Biochemist: The target's only phenylalanine sits between two glutamates, in a site where helices meet an acidic strand. The target is the bacterial RNA-binding protein KhpA: MADQVEDIVSLVESVVVPLIDYPDEFEIVGNETDGTLLVEMRVNPEDAGKVIGRQGRVIKAIRTLARAAASRANMHVEVELLD

The starting nanobody, numbered sequentially rather than by an antibody scheme, is: QVQLVESGGGLVQAGGSLRLSCAVSGRTSIILVMGWFRQAPGKEREFVAGISLVGGGTYVADSAKGRFTISRDNAKNSVYLQMDSLKPEDTALYYCAASQRYSLRRIHKTEGYDYWGQGTQVTVSS

Modelled complex:
């Protein structure tokens, strides 16, 4: 299995799961195409605000970390929290 | 896109051991979870064991706890099922499965897996 996608997805999981009350409902998918990795996640609706944070500060921090990791792999990453 | 090939099945006496292998090829970078399922004649496919490639957790069905161990070879795209203390009721076709999605609530369900191998037969004689 390719380590770079696993590493980026693992980073996102490791940040998100400690923030949420319902970790068993956490889902994450990574799909890589043409050097872009789309990371999509779902959480229990009651946890969405914890992942977004005030003024989006938490999700922005997650994106910043994911982009830094992806840059090491010469990849672009987008992180989205799905409804 | 992703191909899974099981091997290591066969005929074994009760109390014996087998090790199943699942070779993963193709677009393996998207795989986050691997699992083993089994299906006996006339029964539905059931979960045996699963491993998360994110966070490293392993999960074993109650019927197999203490007897079966799932593991991964990080140097190769392979997942293994070590089956010890085999019983006749373990007789089944064993499938390797893979998922793009990491989801704890779905790891034990067939619907949680996107890719399937063709299976390897395990037959445990009494």
């Amino acid at each position: 299995m390719a380590d770079q996608v696993e590493d980026i997805v693992s980073l996102v999981e490791s940040v998100v799961v400690p923030l949420i009350d319902y970790p068993d409902e956490f889902e994450i998918v990574g799909n890589e195409t043409d050097g872009t990795l789309l990371v999509e996640m779902r959480v229990n609706p009651e946890d969405a605000g914890k992942v977004i944070g005030r003024q989006g500060r938490v999700i922005k921090a997650i994106r910043t970390l994911a982009r830094a990791a992806a840059s090491r792999a010469n990849m672009h990453v987008e992180v989205e929290l799905l409804d | 896109q992703v191909q899974l090939v099981e091997s290591g099945g066969g005929l074994v006496q009760a109390g014996g051991s087998l090790r199943l292998s699942c070779a993963v090829s193709g677009r393996t970078s998207i795989i986050l979870v691997m699992g083993w399922f089994r299906q006996a004649p006339g029964k539905e496919r059931e979960f045996v064991a699963g491993i998360s490639l994110v966070g490293g957790g392993t999960y074993v069905a109650d019927s197999a706890k203490g007897r079966f161990t799932i593991s991964r070879d990080n140097a190769k795209n392979s997942v293994y099922l070590q089956m010890d203390s085999l019983k006749p009721e373990d007789t089944a076709l064993y499938y390797c499965a893979a998922s793009q999605r990491y989801s704890l609530r779905r790891i034990h369900k067939t619907e949680g897996y996107d890719y399937w191998g063709q299976g390897t037969q395990v037959t445990v004689s009494s």

Structural biologist: Every structure and binding verdict here comes from computation, not experiment. Initially, the binder's CDR3 lies against the target's F26, E27 and I28, while CDR1 and CDR2 reach helical V9, S10 and E13. Each candidate is built on the baseline, the best design so far, and replaces it only by doing better.

Biochemist: What happens to binding with L32→W + Y102→R?

Structural biologist: Predicted binding gets much weaker. In CDR1, L32 rests on the target's V9. In CDR3, Y102 packs against E13, F26 and I28 and makes a backbone hydrogen bond with I28. The candidate has no reliable pose, perhaps from added bulk or the lost aromatic packing.

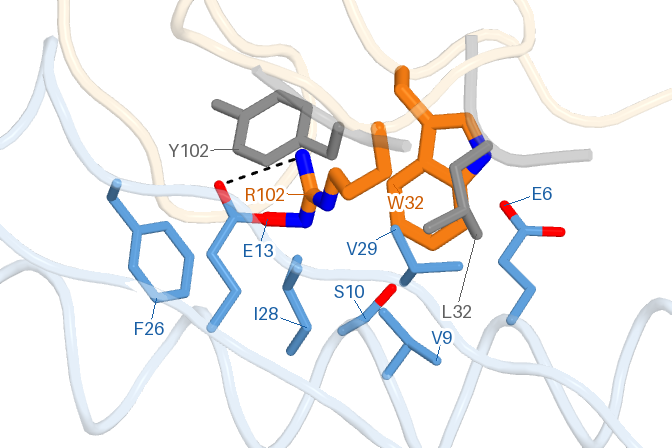
L32→W + Y102→R near the target's V9, E13, F26 and I28, with old side chains gray, new ones orange and target residues blue. Here and below, any dashes link polar atoms that lie close in one sampled model; the description keeps to bonds found in a majority of the models.

Biochemist: Is Q100→E + L104→I a good idea?

Structural biologist: A bad one; predicted affinity drops sharply. These CDR3 residues only graze the target, Q100 at I28 through G30 and L104 at P23, D24 and F26. Placement becomes uncertain, possibly because glutamate adds negative charge near an acidic surface.

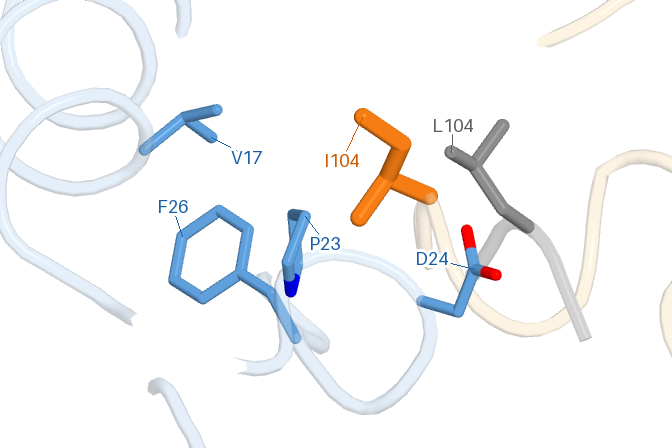
L104→I beside the target's P23, D24 and F26.

Biochemist: How would a binder carrying S99→A fare?

Structural biologist: It is predicted to do better and becomes the baseline. Neither residue at this CDR3 position touches the target steadily, so contacts don't explain the gain. Alanine might help the loop settle.

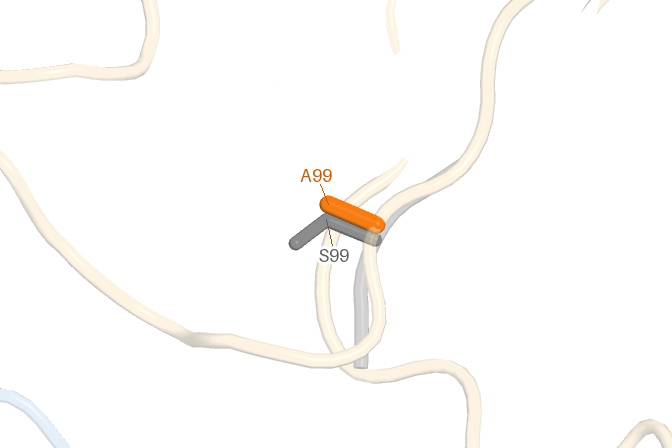
S99→A, with no target residue close enough to draw.

Biochemist: Which binds more tightly, S29→R + L32→F or the baseline?

Structural biologist: The baseline, by a wide predicted margin. In CDR1, S29 skims the target's A2, V5 and E32, and L32 now packs on V9 and I28. Both replacements are larger, so crowding could explain why no dependable pose emerges.

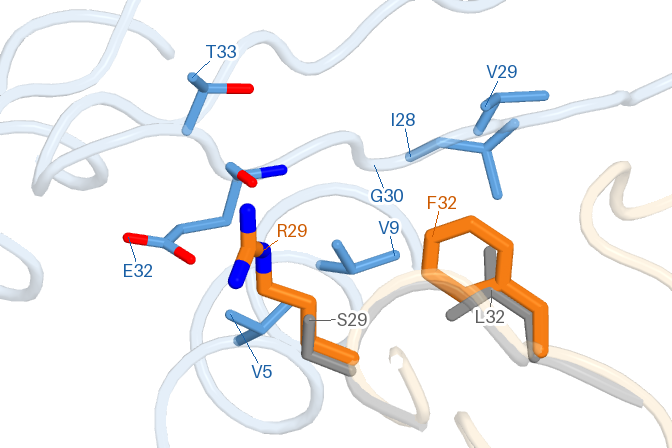
S29→R + L32→F overlaid on the baseline pose, near the target's V5, V9, I28 and E32.

Biochemist: Tell me what L32→E + G55→L does to affinity.

Structural biologist: It lowers it greatly in the prediction, leaving no convincing complex. Glutamate would put a charge against the target's hydrophobic V9 and I28. Leucine adds bulk in CDR2, where G55 only brushes S10. Either could be responsible.

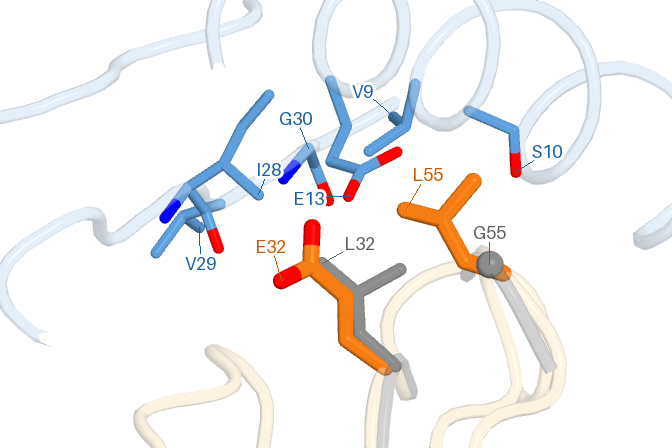
L32→E + G55→L overlaid on the baseline pose, near the target's V9, S10 and I28.

Biochemist: What if we go with I31→R + Y102→F?

Structural biologist: Modelled binding weakens severely, and the pose becomes unreliable. CDR1's I31 hardly touches the target's E6, while Y102 lies on F26 and I28. Arginine might have paired with E6, and phenylalanine keeps the ring, so the contacts offer no clear cause.

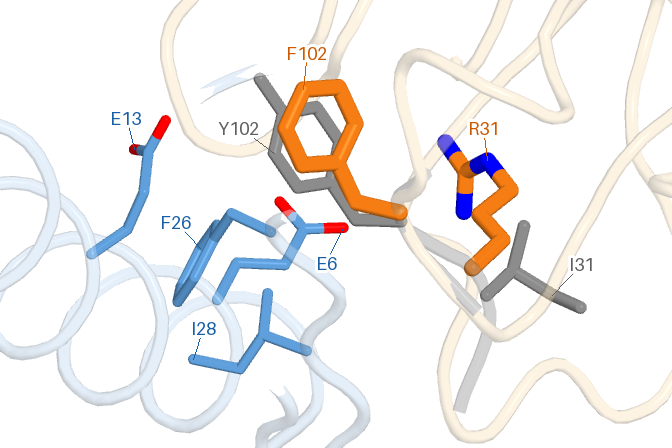
I31→R + Y102→F near the target's E6, F26 and I28.

Biochemist: L53→A + Y102→D: good or bad for binding?

Structural biologist: Bad, with a steep predicted drop and no settled pose. CDR2's L53 only grazes the target's E6 and S10. Aspartate trades the ring covering F26 and I28 for a small acid, a plausible mismatch, though the substitutions aren't separated.

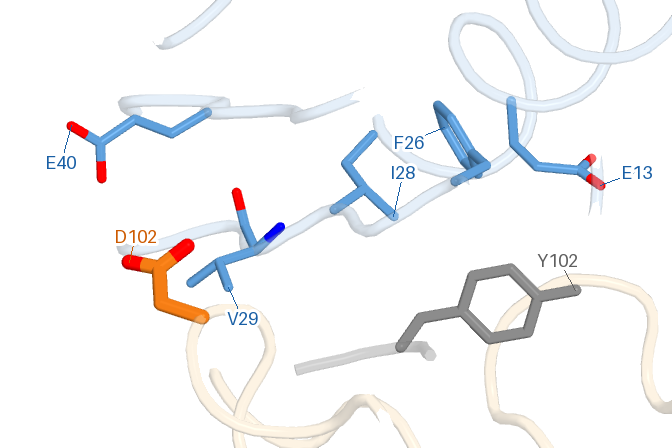
Y102→D overlaid on the baseline pose, near the target's E13, F26 and I28.

Biochemist: Were the binder to carry R27→L + G55→T, how would it do?

Structural biologist: Far worse, by prediction, with no trustworthy placement. CDR1's R27 hydrogen bonds to the target's N31 and the backbone of E32, which a leucine side chain cannot do. Threonine may also restrict the loop where G55 skims S10.

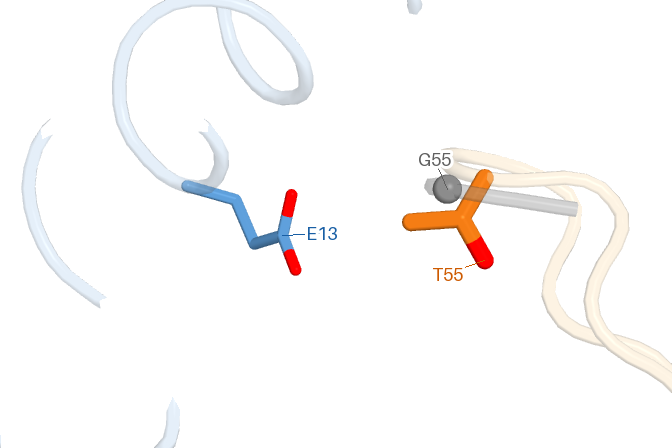
G55→T overlaid on the baseline pose, near the target's E13.

Biochemist: Compare L32→Y + L53→P with the baseline.

Structural biologist: The baseline is expected to bind much more tightly; the candidate finds no firm pose. Tyrosine may overfill leucine's place against the target's V9 and I28, and proline could distort CDR2 near E6 and S10.

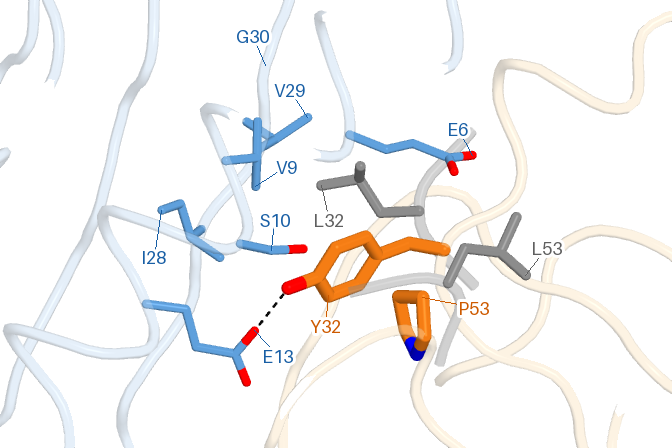
L32→Y + L53→P near the target's E6, V9, S10 and I28.

Biochemist: What does I30→N do to affinity?

Structural biologist: Predicted affinity is about unchanged, so the baseline stays. In CDR1, asparagine keeps isoleucine's packing on the target's N31 and adds a hydrogen bond to the backbone of E32. That bond may only repay the cost of shedding water from a polar group.

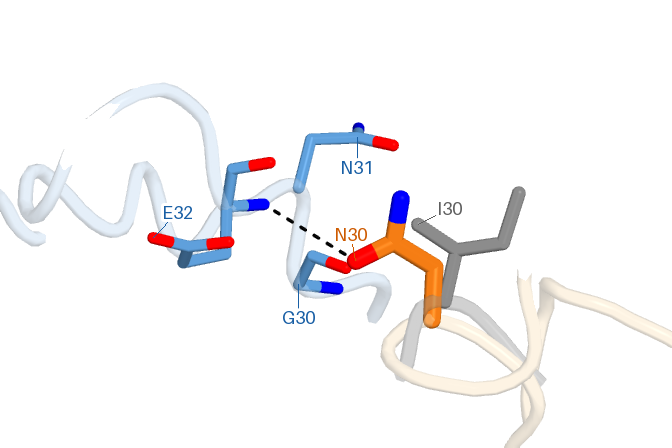
I30→N beside the target's G30, N31 and E32.

Biochemist: What happens with I30→N + L53→F?

Structural biologist: Predicted binding improves, and both enter the baseline. N30 packs on the target's N31 and hydrogen bonds to it and to the backbone of E32. F53 packs on E6, which leucine only grazed. The binder's S29 also gains packing on A2, and its framework K76 a salt bridge with D3. Since I30→N alone was neutral, I infer that phenylalanine's broader surface helps, alone or together with N30.

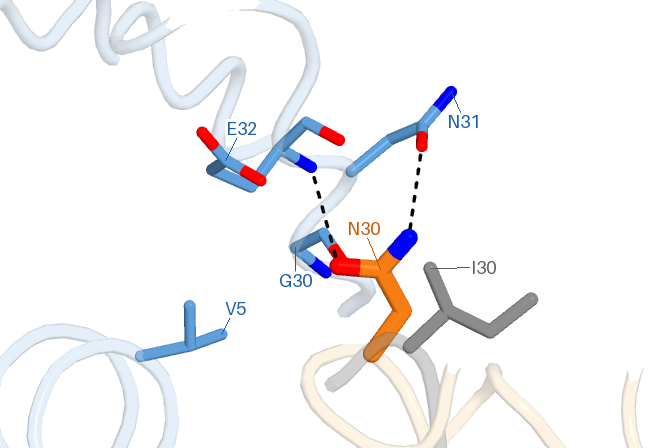
I30→N near the target's V5, N31 and E32.

Biochemist: Is G55→N + R106→H a good idea?

Structural biologist: Yes; predicted affinity rises, and both are carried forward. N55 hydrogen bonds to the target's E13, which glycine only brushed, and the binder's V54 gains a backbone hydrogen bond to S10. In CDR3, H106 gives up arginine's salt bridge and scarcely touches E27. The new bonds may outweigh that loss, but neither substitution is tested alone.

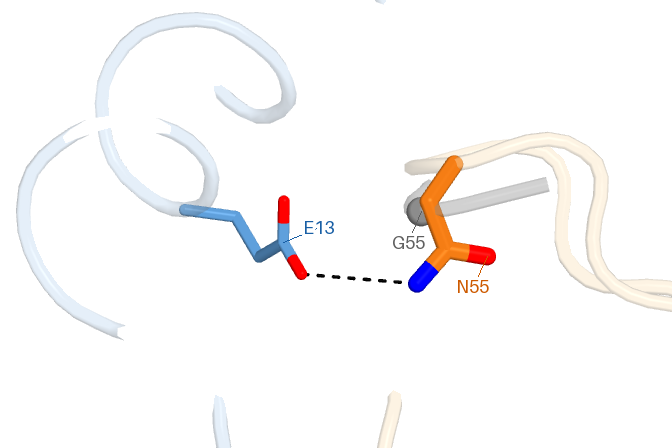
G55→N beside the target's E13.

Biochemist: How would Y102→F fare by itself?

Structural biologist: It is predicted to be far worse, with no reliable pose. Phenylalanine could in principle keep the packing on the target's F26 and I28 and the backbone bond to I28. The missing hydroxyl seems to matter, although the contacts don't show why.

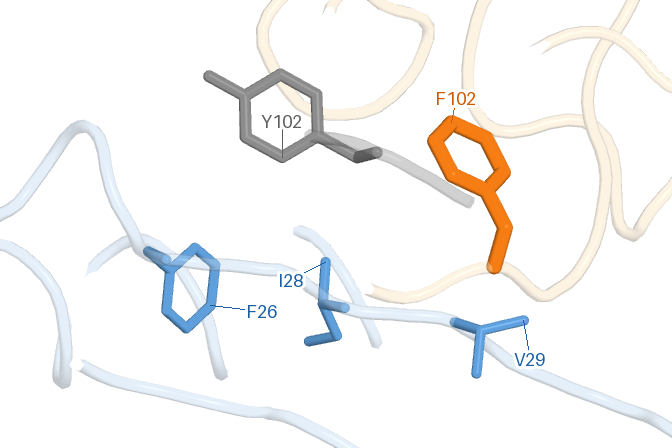
Y102→F overlaid on the baseline pose, near the target's F26, I28 and V29.

Biochemist: Which binds better, N55→F + Y102→F or the baseline?

Structural biologist: The baseline, by far, in the prediction. F55 cannot make asparagine's hydrogen bond to the target's E13. But Y102→F alone already unsettles the pose at F26 and I28, so this says little about position 55.

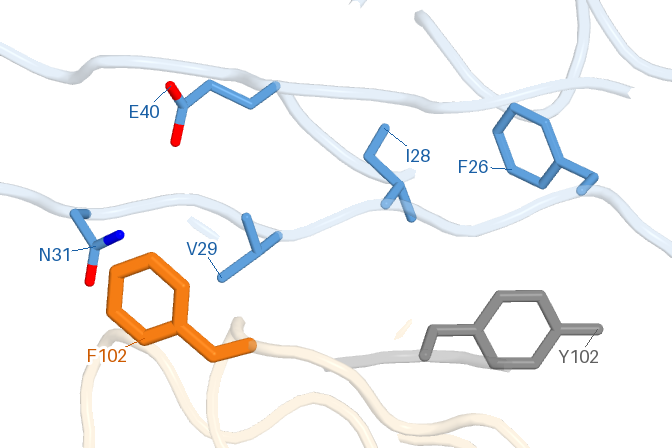
Y102→F overlaid on the baseline pose, near the target's F26, I28 and N31.

Biochemist: Tell me what S29→K + F53→W does.

Structural biologist: It greatly lowers computed affinity and leaves the placement uncertain. S29 lightly touches the target's V5 and E32, and F53 packs on E6. Lysine and tryptophan may need more room than these spots offer.

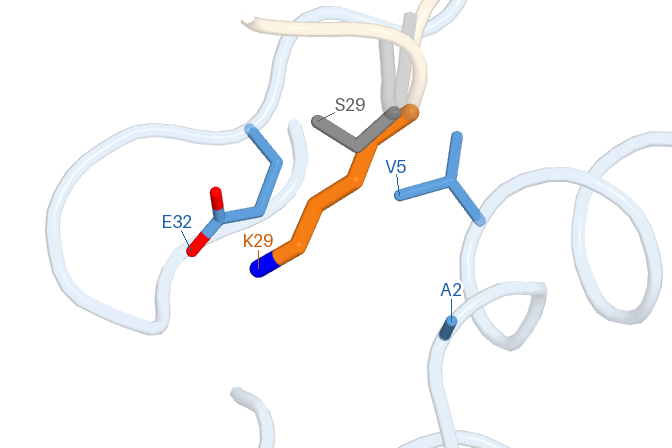
S29→K overlaid on the baseline pose, near the target's A2, V5 and E32.

Biochemist: What happens with I31→T + S103→N?

Structural biologist: Predicted binding gets much weaker, though a pose survives. T31 grazes the target's E6 as isoleucine did. In CDR3, N103 still packs on E27 but lacks serine's hydrogen bond, and the binder's L32 loses its packing on V29. Serine's short reach may suit E27 better, but threonine could share the blame.

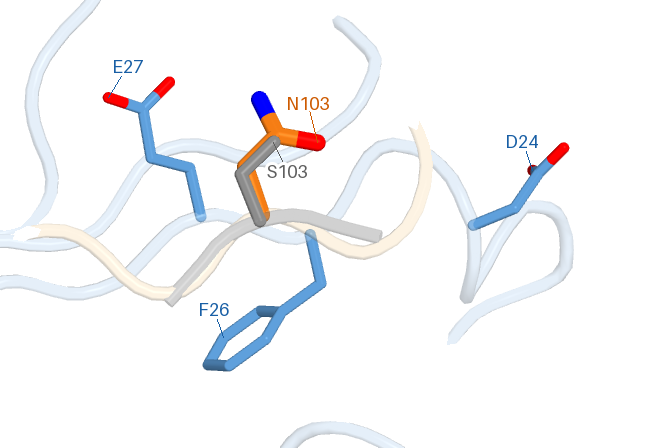
S103→N near the target's D24, F26 and E27.

Biochemist: I31→V + R101→K: good or bad?

Structural biologist: Bad; predicted binding falls steeply, with no dependable pose. I31 only skims the target's E6, whereas CDR3's R101 packs on E27 and forms a salt bridge with it. Lysine keeps the charge but lacks arginine's broad, flat tip, which may matter. Valine's part is unresolved.

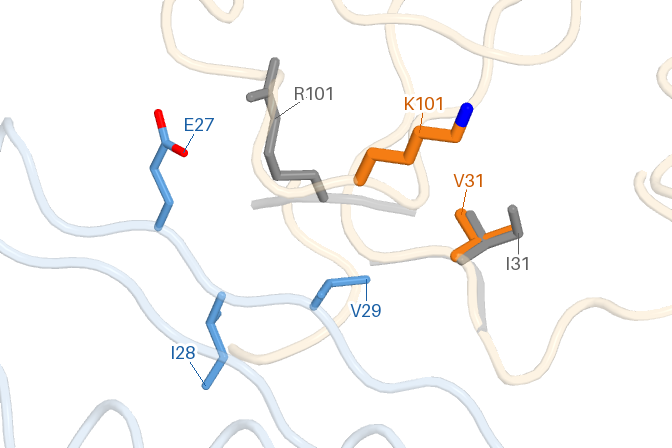
I31→V + R101→K overlaid on the baseline pose, near the target's E27, I28 and V29.

Biochemist: Which design comes out best?

Structural biologist: The one carrying I30→N + L53→F + G55→N + S99→A + R106→H. It has a confidently modelled interface and is predicted to bind far better than the start: QVQLVESGGGLVQAGGSLRLSCAVSGRTSNILVMGWFRQAPGKEREFVAGISFVNGGTYVADSAKGRFTISRDNAKNSVYLQMDSLKPEDTALYYCAAAQRYSLRHIHKTEGYDYWGQGTQVTVSS

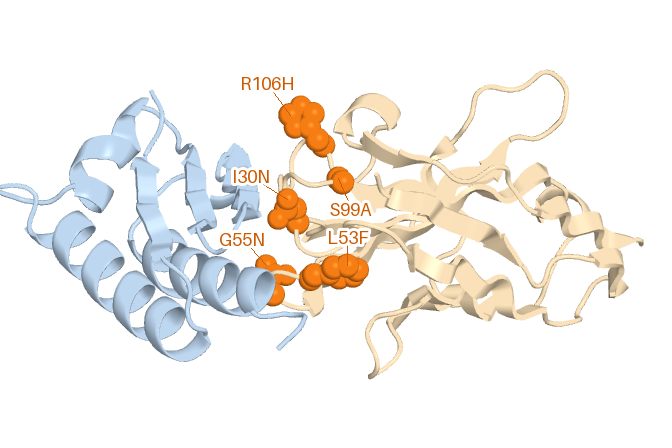
The final complex, with the target pale blue, the binder pale orange and substituted side chains as orange spheres.

Biochemist: So what does this target want from a binder?

Structural biologist: The predictions favor a snug hydrophobic center ringed by partners for the target's acids. Keep the binder's Y102 on F26 and I28, paired with the backbone of I28; even phenylalanine fails to replace it. L32 covers V9, I28 and V29, with V54 against V9 and E13 and F53 against E6.

Around them, the favored design puts positive charges opposite acids: R101 at E27, R105 at E25, and framework R72 and K76 at E6 and D3. Compact polar residues supply hydrogen bonds: S103 to E27, N55 to E13 and N30 to the backbone of E32. Alanine is preferred to serine at 99, away from the target.

The predictions argue against replacing Y102. More tentatively, since those substitutions came in pairs, avoid rings or an acid at 32, long basic side chains at 29, and changes to I31, R101 or S103.